The target is an esterase, an enzyme that hydrolyzes ester bonds, from the fungal family Aspergillaceae.

Target sequence: MQLPLRQSRTKGHAGILHPYSEGLVAFEYTDGLVRKPNTLLFIGGLGDGLGTVEYLTDLITAVEYTSWSVFSLILSSSYSGWGVGHLGKDIDEIARCVKYVRDYKQELFGAGRIVIMGHSTGSQDVMHYLSCANPRPRHPVLDKNAAVEPSKRLPVDGAIMQAPVSDREAINWVIQDGTDRDAPEGMREIYQRTIAKARSTPYEDDDALDTLIPLSVTARIGYPSSTPVSSRRFLSLASPDSPEKPEEDDMFSSDLSDDQMQKTFGQLRSRGLLGSKLLVLYSGRDQSVPPWVDKELLLKRWSMAAGPDYWDTNSTIIPNASHALSDDDQAEPRRMLVARVMSYLEDVEKHIAS

Starting minibinder, 85 residues: MSREERLRKAVEEFLRRRFGEDVDVESILDIDFAEDGRVIFDFHNGSVDLAFLLLAYTHPELRNAEIRIKDEDGNTQVYLIKVAD

Predicted structure:
């Protein structure tokens, strides 16, 4: 990610740290003195954690005189944990946080609304939360050491996805163009060998564990050189049998069929986990989105799959927005993002009142 | 043992459980104390592990802490944390 030239940000953030599950916390941006029954739960993308997504500061400012408080939700897959996590574990943890926040706000204020918002791969978490079976099925390999069976997830009052991009298409773009180190043919060879190795890990042994891909390999295909990535997480992000057999992380690729979009966007009604409409905010100059992606067509296809009862018509492509709206020229894209989010939160609040 | 010494040992012990016995705590953060008794965690070169945020929750004397984090531009963000009751 390329950051703009900025002045110092030594401003303080007062807040409350919430232990929503054993070993897991969320940070609520609040001075603790103002009535804030409604909650925006923010879920970052790969490598994100507290304070890593710059536009969240704009949202914290925008909700200051409203009934909404912003929480940064920290998952076991946050920071460098993303490479060994999976969406099933993420939505289990999000569900624990949703239940915690509902109980906490109910005790303080009697009622409140909860909106979940995802940035980047946090958008896959949002969609998986809303569309996966409830409770989710236990995965025989990925959940082998999990102490607790998945439990039912509570409905949320709203959901926002910002920059829901395809990791598979981004990887394919890197392979197509090559890098300074590896020409396209060399990249394809590395990629194919990595897929073959990741697939060859046997599952037949009851004690079998997921394996790690060598850091020297993941760095060559564009992942951070210090972040471990497991074979199963790599296969889920790369999804080599897409578009015919997409892995669970491959929800947002532009070449998926309408039938495959029905398995995600098309499930919002039947799962009953979303109490309003889905808002999608797609970045118009997203540096992670290949040039072959028709963004207008993609959003249209998603809206048709979700249906008019579950798609917010304020969903849009934000002109000139970079992936996290952190490039030098992002003041106007950020103002538009904030305006769309604030309008959405007001609509969710009015729905409660009615 | 003074309060400061106890708290430095608690943080060191937590970090050793998280990162291994041979971790150099001073390479990760400075620990300081404000005049009002708050603990200040000042992280070098900047990222904060989820496990360290949990230390502030699990230790009674750290429940009202200040955490200083450098972002990727080198700017310091300060978090004044109260732990939920």
């Amino acid at each position: 990610m390329q950051l703009p030239l900025r002045q110092s940000r030594t401003k303080g953030h007062a807040g409350i740290l919430h232990p929503y599950s054993e070993g897991l916390v969320a940070f609520e941006y609040t001075d603790g003195l103002v009535r804030k029954p409604n909650t925006l739960l923010f879920i970052g993308g790969l490598g994100d954690g507290l304070g890593t997504v710059e536009y969240l500061t704009d949202l914290i400012t925008a909700v200051e005189y409203t009934s909404w408080s912003v929480f940064s939700l920290i998952l076991s897959s946050s920071y460098s944990g993303w490479g060994v996590g999976h969406l099933g574990k993420d939505i289990d943890e999000i569900a624990r946080c949703v239940k915690y926040v509902r109980d906490y706000k109910q005790e303080l204020f009697g009622a409140g609304r909860i909106v979940i918002m995802g940035h980047s791969t946090g958008s896959q978490d949002v969609m998986h939360y809303l569309s996966c079976a409830n409770p989710r099925p236990r995965h025989p390999v990925l959940d082998k050491n999990a102490a607790v069976e998945p439990s039912k997830r509570l409905p949320v009052d709203g959901a926002i996805m910002q920059a829901p991009v395809s990791d598979r298409e981004a990887i394919n773009w890197v392979i197509q163009d090559g890098t300074d180190r590896d020409a396209p043919e060399g990249m394809r060879e590395i990629y194919q060998r990595t897929i073959a190795k990741a697939r060859s890990t046997p599952y037949e042994d009851d004690d079998a564990l997921d394996t790690l891909i060598p850091l020297s390999v993941t760095a060559r295909i564009g992942y951070p050189s210090s972040t471990p990535v497991s074979s199963r997480r790599f296969l889920s992000l790369a999804s080599p049998d897409s578009p015919e057999k997409p892995e669970e992380d491959d929800m947002f690729s532009s070449d998926l069929s309408d039938d495959q979009m029905q398995k995600t966007f098309g499930q919002l009604r039947s799962r009953g986990l979303l109490g309003s409409k889905l808002l999608v905010l797609y970045s118009g100059r997203d540096q992670s989105v290949p040039p072959w992606v028709d963004k207008e067509l993609l959003l249209k296809r998603w809206s048709m799959a979700a249906g008019p009862d579950y798609w917010d018509t304020n969903s849009t492509i934000i002109p000139n927005a970079s992936h996290a709206l952190s490039d030098d020229d992002q003041a106007e894209p950020r103002r538009m993002l904030v305006a769309r989010v604030m309008s959405y939160l007001e609509d969710v609040e009015k729905h409660i009142a009615s | 043992m003074s309060r400061e010494e106890r708290l430095r040992k608690a943080v060191e012990e937590f970090l050793r459980r998280r990162f291994g016995e041979d971790v150099d705590v001073e390479s990760i953060l400075d620990i300081d104390f404000a005049e009002d008794g708050r603990v200040i965690f000042d992280f070098h070169n900047g990222s904060v592990d989820l496990a360290f945020l949990l230390l502030a929750y699990t230790h009674p004397e750290l429940r009202n802490a200040e955490i200083r984090i450098k972002d990727e531009d080198g700017n310091t963000q300060v978090y004044l944390i109260k732990v939920a009751d």

The site centers on the target's strand from Gly12 to Pro19, together with nearby Leu24, Val25, Phe27, Tyr29 and surrounding loops. Every structure here is computed, and every verdict on binding comes from a prediction of the interface, not from a measurement. Each round is compared with the parent sequence, the best design so far.

Is predicted binding gained or reduced with L53H + I81W? The binder's Leu53, in helix 2, rests on target Val25, and its Ile81, in strand 4, on target Leu17 and Phe27. It is sharply reduced, and no reliable bound structure emerges. A polar histidine or a bulky tryptophan could each disturb these hydrophobic contacts, so the blame cannot be assigned.

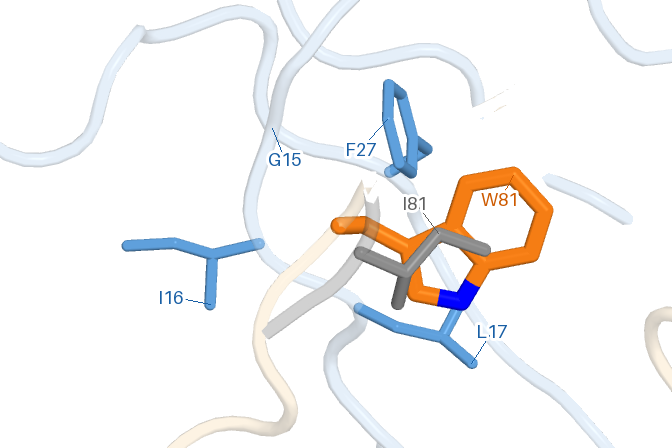
I81W beside target Gly15, Ile16, Leu17 and Phe27, with the old side chain gray, the new one orange and target residues blue. These views use one predicted model apiece and draw its polar contacts as dashes; a bond that most other predictions lack is treated as absent in the text.

Would L54F be considered affinity-maturing? The binder's Leu54, in helix 2, lies against target Gly23, Leu24 and Val25. No, predicted affinity stays about flat. Phenylalanine keeps Gly23 and Leu24 but gives up Val25, so the larger ring seems to add nothing, and the parent sequence stands.

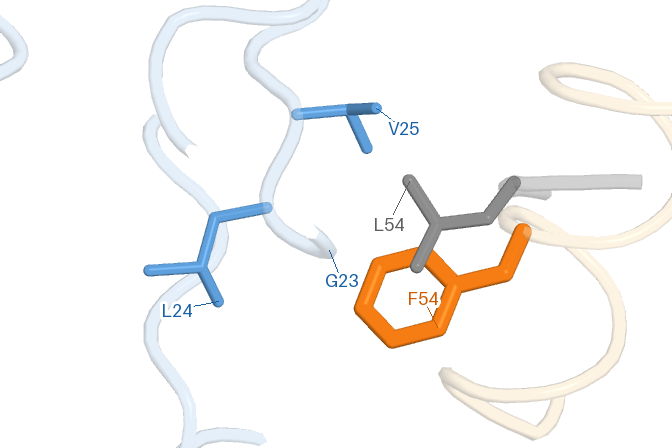
L54F with target Gly23, Leu24 and Val25.

What is the likely effect of V48H + I81G? The binder's loop residue Val48 only grazes target Tyr79, while Ile81 covers target Leu17 and Phe27. Likely a large loss in binding, with no dependable placement on the target. Glycine removes a hydrophobic side chain and may loosen the strand, though His48 could contribute too.

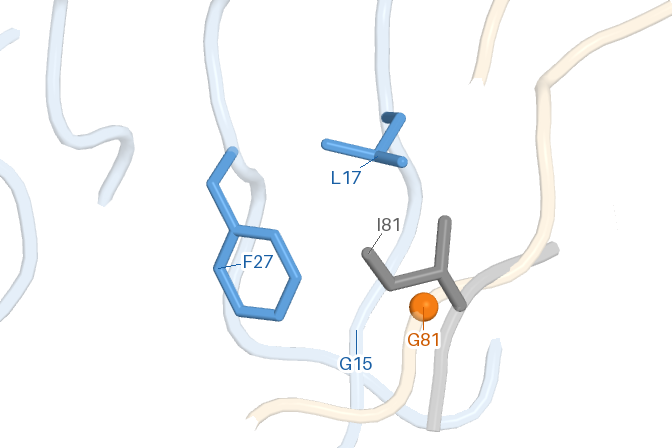
I81G with target Gly15, Leu17 and Phe27.

Does L54N raise, lower or preserve binding, given that binder Leu54 touches target Gly23, Leu24 and Val25? The prediction is that it lowers it. Asparagine sits against Gly23 and hydrogen-bonds to its backbone but leaves the other residues, and binder Asp73 comes near the similarly charged target Glu54. In this background, the new bond apparently fails to repay those costs.

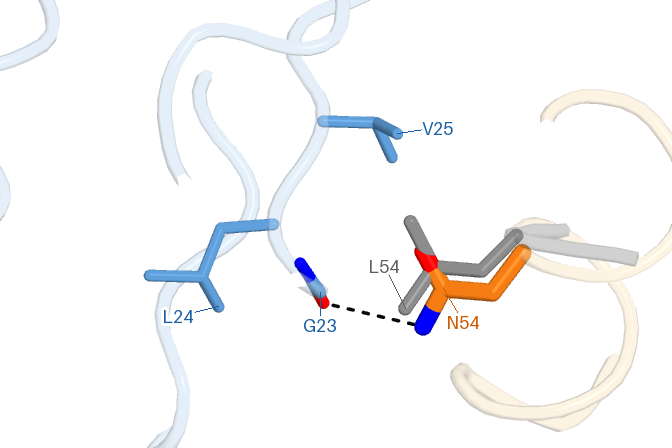
L54N near target Gly23, Leu24 and Val25.

Is binding gained or reduced with A84D? The binder's Ala84, in the loop after strand 4, shares a backbone hydrogen bond with target Leu17 and touches His18. Predicted binding is reduced, and the binder's position becomes uncertain. A charged side chain may be hard to accommodate where a methyl group fits.

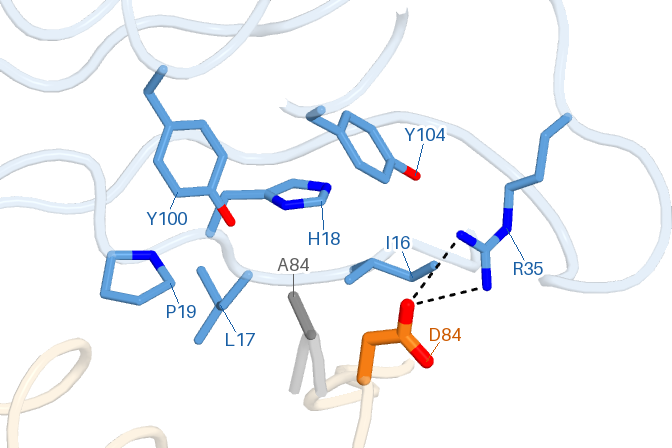
A84D with target Ile16, Leu17, His18, Pro19, Arg35, Tyr100 and Tyr104.

Would I81Q, which replaces the binder's isoleucine over target Leu17 and Phe27, count as affinity-maturing? No, it erodes predicted affinity severely, leaving no trustworthy complex. This lone substitution shows that position 81 matters in itself. Glutamine's polar amide probably suits the hydrophobic patch poorly, and the earlier tryptophan and glycine variants are consistent with a need for isoleucine's size as well.

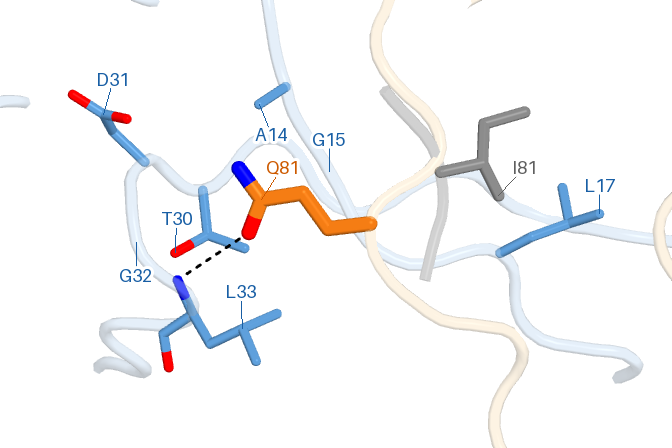
I81Q with target Ala14, Gly15, Leu17, Thr30, Asp31, Gly32 and Leu33.

What is the likely effect of Y79Q + A84Q? The binder's Tyr79, in strand 4, nestles among target His13, Phe27, Tyr29 and Leu50, and Ala84 meets target Leu17 and His18. Likely a large loss in binding, and the model cannot settle on a bound arrangement. Losing the aromatic ring is a plausible cause, but so is enlarging residue 84.

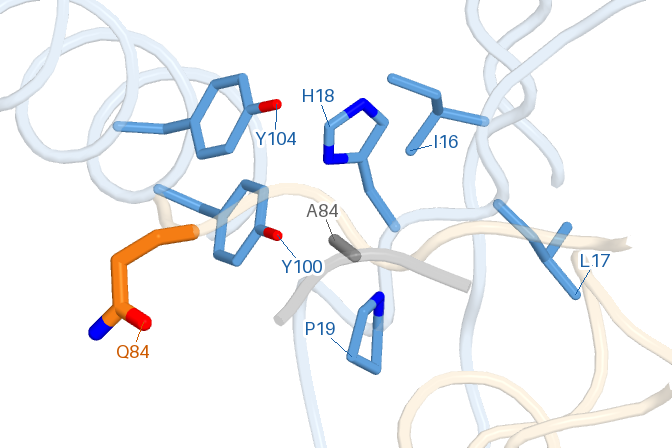
A84Q, laid onto the earlier design's pose, with target Ile16, Leu17, His18, Pro19, Tyr100 and Tyr104.

Does N75I + A84E raise, lower or preserve binding? The binder's Asn75, in strand 4, touches target Arg9, and Ala84 again adjoins target Leu17 and His18. It lowers predicted binding greatly, without a credible docked structure. Every larger, polar replacement of Ala84 has now accompanied a loss, suggesting limited room there, although Ile75 may share responsibility.

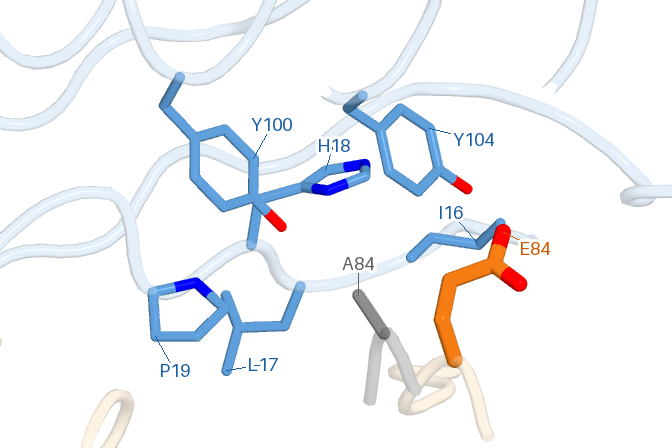
A84E, laid onto the earlier design's pose, with target Ile16, Leu17, His18, Pro19, Tyr100 and Tyr104.

Is binding gained or reduced with L54N + A56V? In the binder's helix 2, Leu54 contacts target Gly23, Leu24 and Val25, while Ala56 has no consistent partner. It is gained in the prediction, and both substitutions enter the parent sequence. Asn54 again bonds to the Gly23 backbone, binder Leu50 picks up target Leu24, and binder Asp71 approaches the like charge of target Glu54. Since L54N alone scored as a loss, Val56 makes the difference in this pairing. It has no steady target contact itself, so it may act by adjusting how the helix sits.

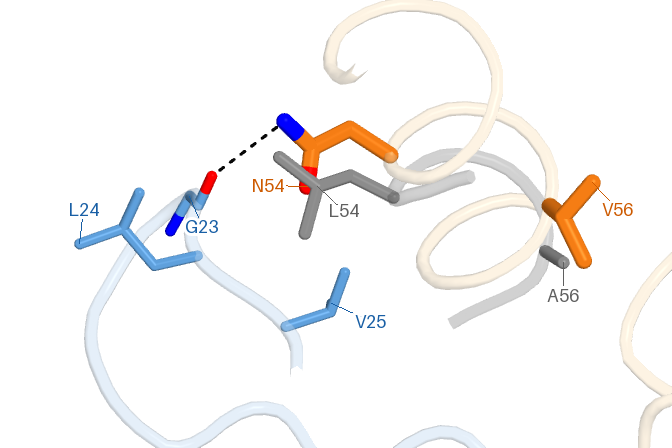
L54N + A56V with target Gly23, Leu24 and Val25.

Would L50A + K82T mature affinity? The binder's Leu50, in helix 2, leans on target Leu24 and Ile74, and its Lys82, in strand 4, pairs through the backbone with target Gly15 and Leu17. No, predicted affinity drops steeply, and the binding mode is left unresolved. Threonine can make the same backbone bonds, so lost leucine packing is the more obvious suspect, but neither substitution is tested alone.

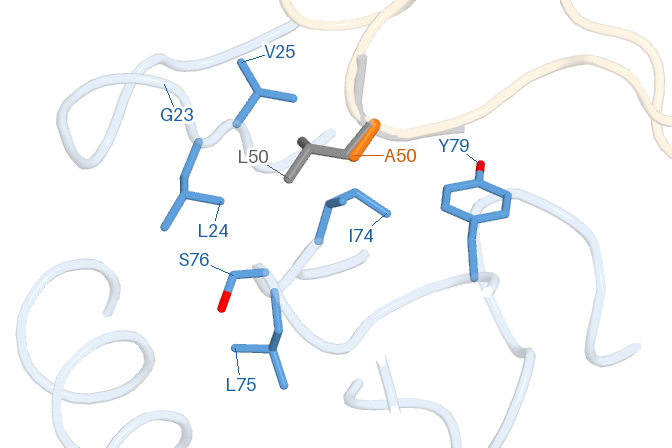
L50A with target Gly23, Leu24, Val25, Ile74, Leu75, Ser76 and Tyr79.

What is the likely effect of E72K + L80F? The binder's loop residue Glu72 has no lasting target contact, while Leu80, in strand 4, touches target Ala14 and shares backbone bonds with His13 and Gly15. Likely a gain in binding, and both are carried forward. Lys72 reaches target Glu54 and Ser326, hydrogen-bonding to the latter's backbone. Phe80 keeps the leucine's contacts and adds target Thr10 and Lys11, though binder Val78 loses its backbone bond to Lys11. A positive charge near Glu54, broader packing or both could explain the result.

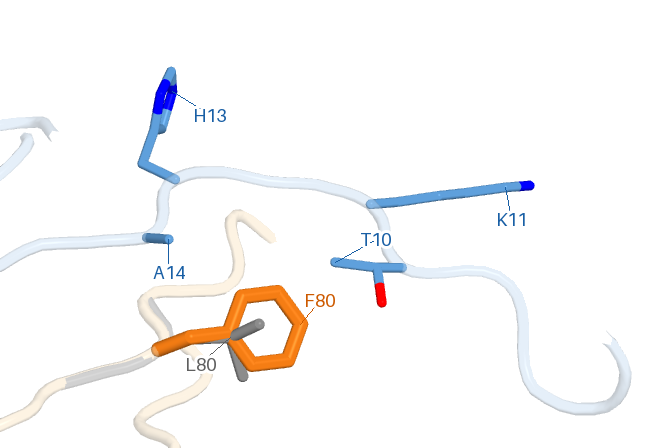
L80F with target Thr10, Lys11, His13 and Ala14.

Does L50M raise, lower or preserve binding, with binder Leu50 currently against target Leu24 and Ile74? It is predicted to lower it. Methionine keeps those neighbors and adds target Val25, but binder Asn54 loses its bond to target Gly23. The longer, more flexible chain may nudge the helix out of place.

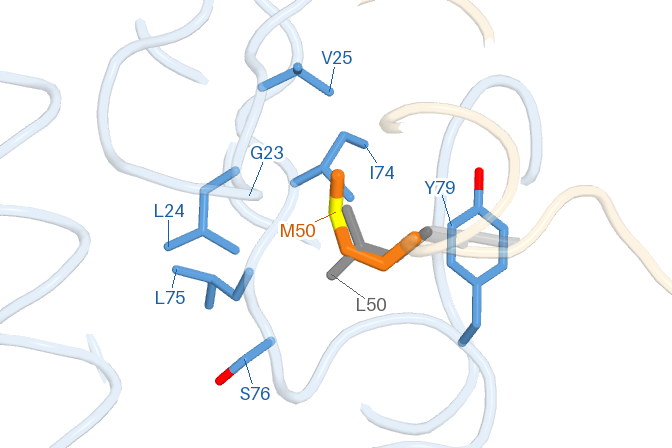
L50M with target Gly23, Leu24, Val25, Ile74, Leu75, Ser76 and Tyr79.

Is binding gained or reduced with Y57H, where the binder's helix 2 tyrosine rests on target Pro19? Predicted binding is gained, and His57 joins the parent sequence. Histidine retains Pro19 and also touches target Val25, so the smaller ring probably fits more closely between them.

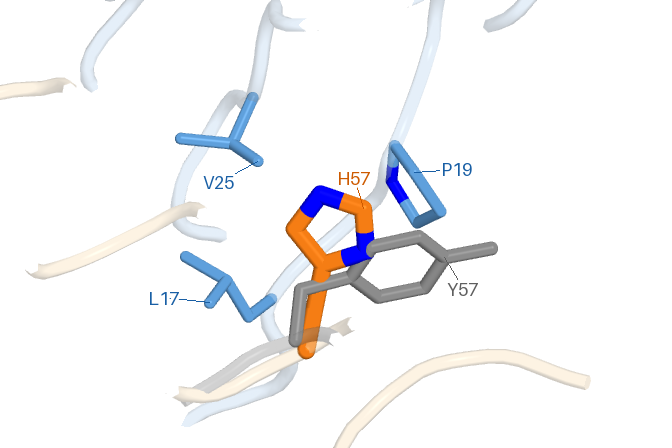
Y57H with target Leu17, Pro19 and Val25.

Would A65V + Y79F be considered affinity-maturing? The binder's Ala65, in strand 3, makes no regular target contact, while its Tyr79 sits among target His13, Phe27, Tyr29 and Leu50. Yes, the pair matures predicted affinity and is kept. Phe79 holds the same neighbors, and Val65 still has no regular partner. Elsewhere, binder Val56 meets target Leu17, binder Gln77 touches target Gly51 and bonds to its backbone, and binder Lys72 leaves target Glu54. Dropping the hydroxyl may suit this largely hydrophobic pocket, or valine may steady the fold.

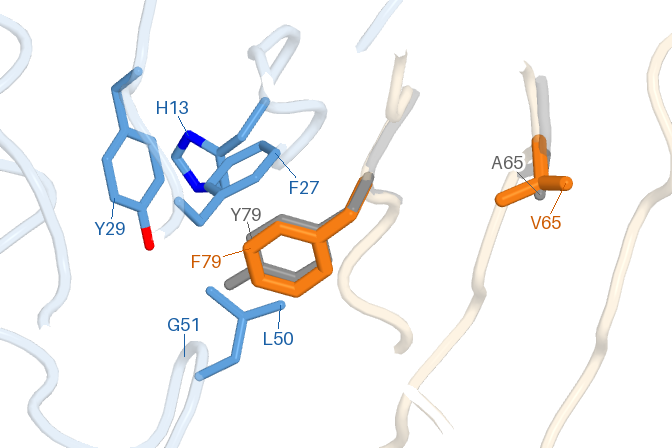
Y79F + A65V with target His13, Phe27, Tyr29, Leu50 and Gly51.

What is the likely effect of V78L + V83E? In the binder's strand 4, Val78 has backbone bonds to target Lys11 and His13, and Val83 brushes target Ile16 and Leu17. Likely a loss in binding. Leu78 keeps only the His13 bond, and Glu83 finds no stable partner. Binder Lys82 gains a bond to the backbone of target Asp31, but both it and Ala84 lose theirs to Leu17, and Ala84 leaves His18. Valine favors strands, so replacing both may fray the pairing at its ends.

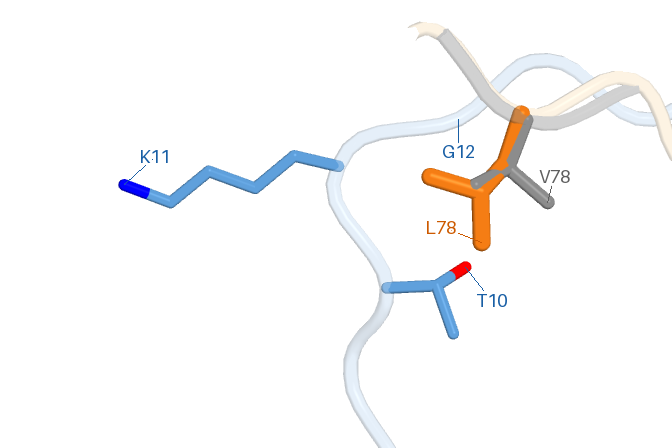
V78L with target Thr10, Lys11 and Gly12.

The best design overall carries L54N + A56V + Y57H + A65V + E72K + Y79F + L80F. Its modelled interface is confident, and its predicted binding is far better than the starting design's.

Final sequence: MSREERLRKAVEEFLRRRFGEDVDVESILDIDFAEDGRVIFDFHNGSVDLAFLNLVHTHPELRNVEIRIKDKDGNTQVFFIKVAD

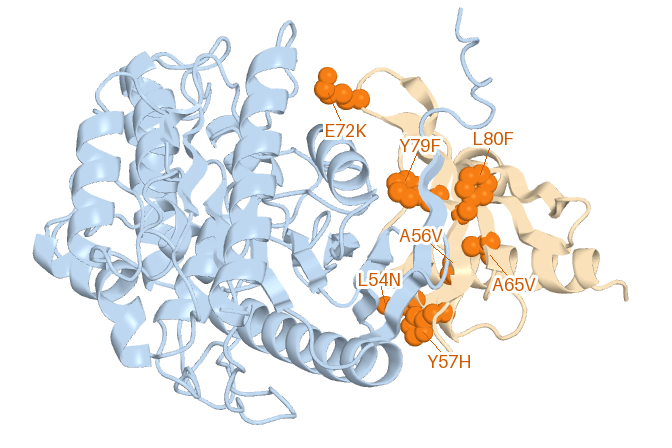
The final complex, with the target pale blue, the binder pale orange and side chains that differ from the start as orange spheres.

Against this target, the predictions favor a binder strand whose residues 78, 80, 82 and 84 pair through the backbone with the target stretch from Lys11 to Leu17. Along it, they favor isoleucine at 81 over target Leu17 and Phe27, an aromatic ring at 79 beside target His13, Phe27, Tyr29 and Leu50, and a small alanine at 84. The phenylalanines at 79 and 80, Lys72 and Val65 all belong to the best design, but none is tested alone.

On the binder's helix, the predictions favor leucines at 50 and 53 against target Leu24, Ile74 and Val25, and a compact histidine at 57 against Pro19 and Val25. Asparagine at 54, bonding to target Gly23, is favored only in the company of Val56. They disfavor a polar residue at 81, larger polar or acidic residues at 84, methionine at 50, and substitutions that loosen the ends of the paired strand.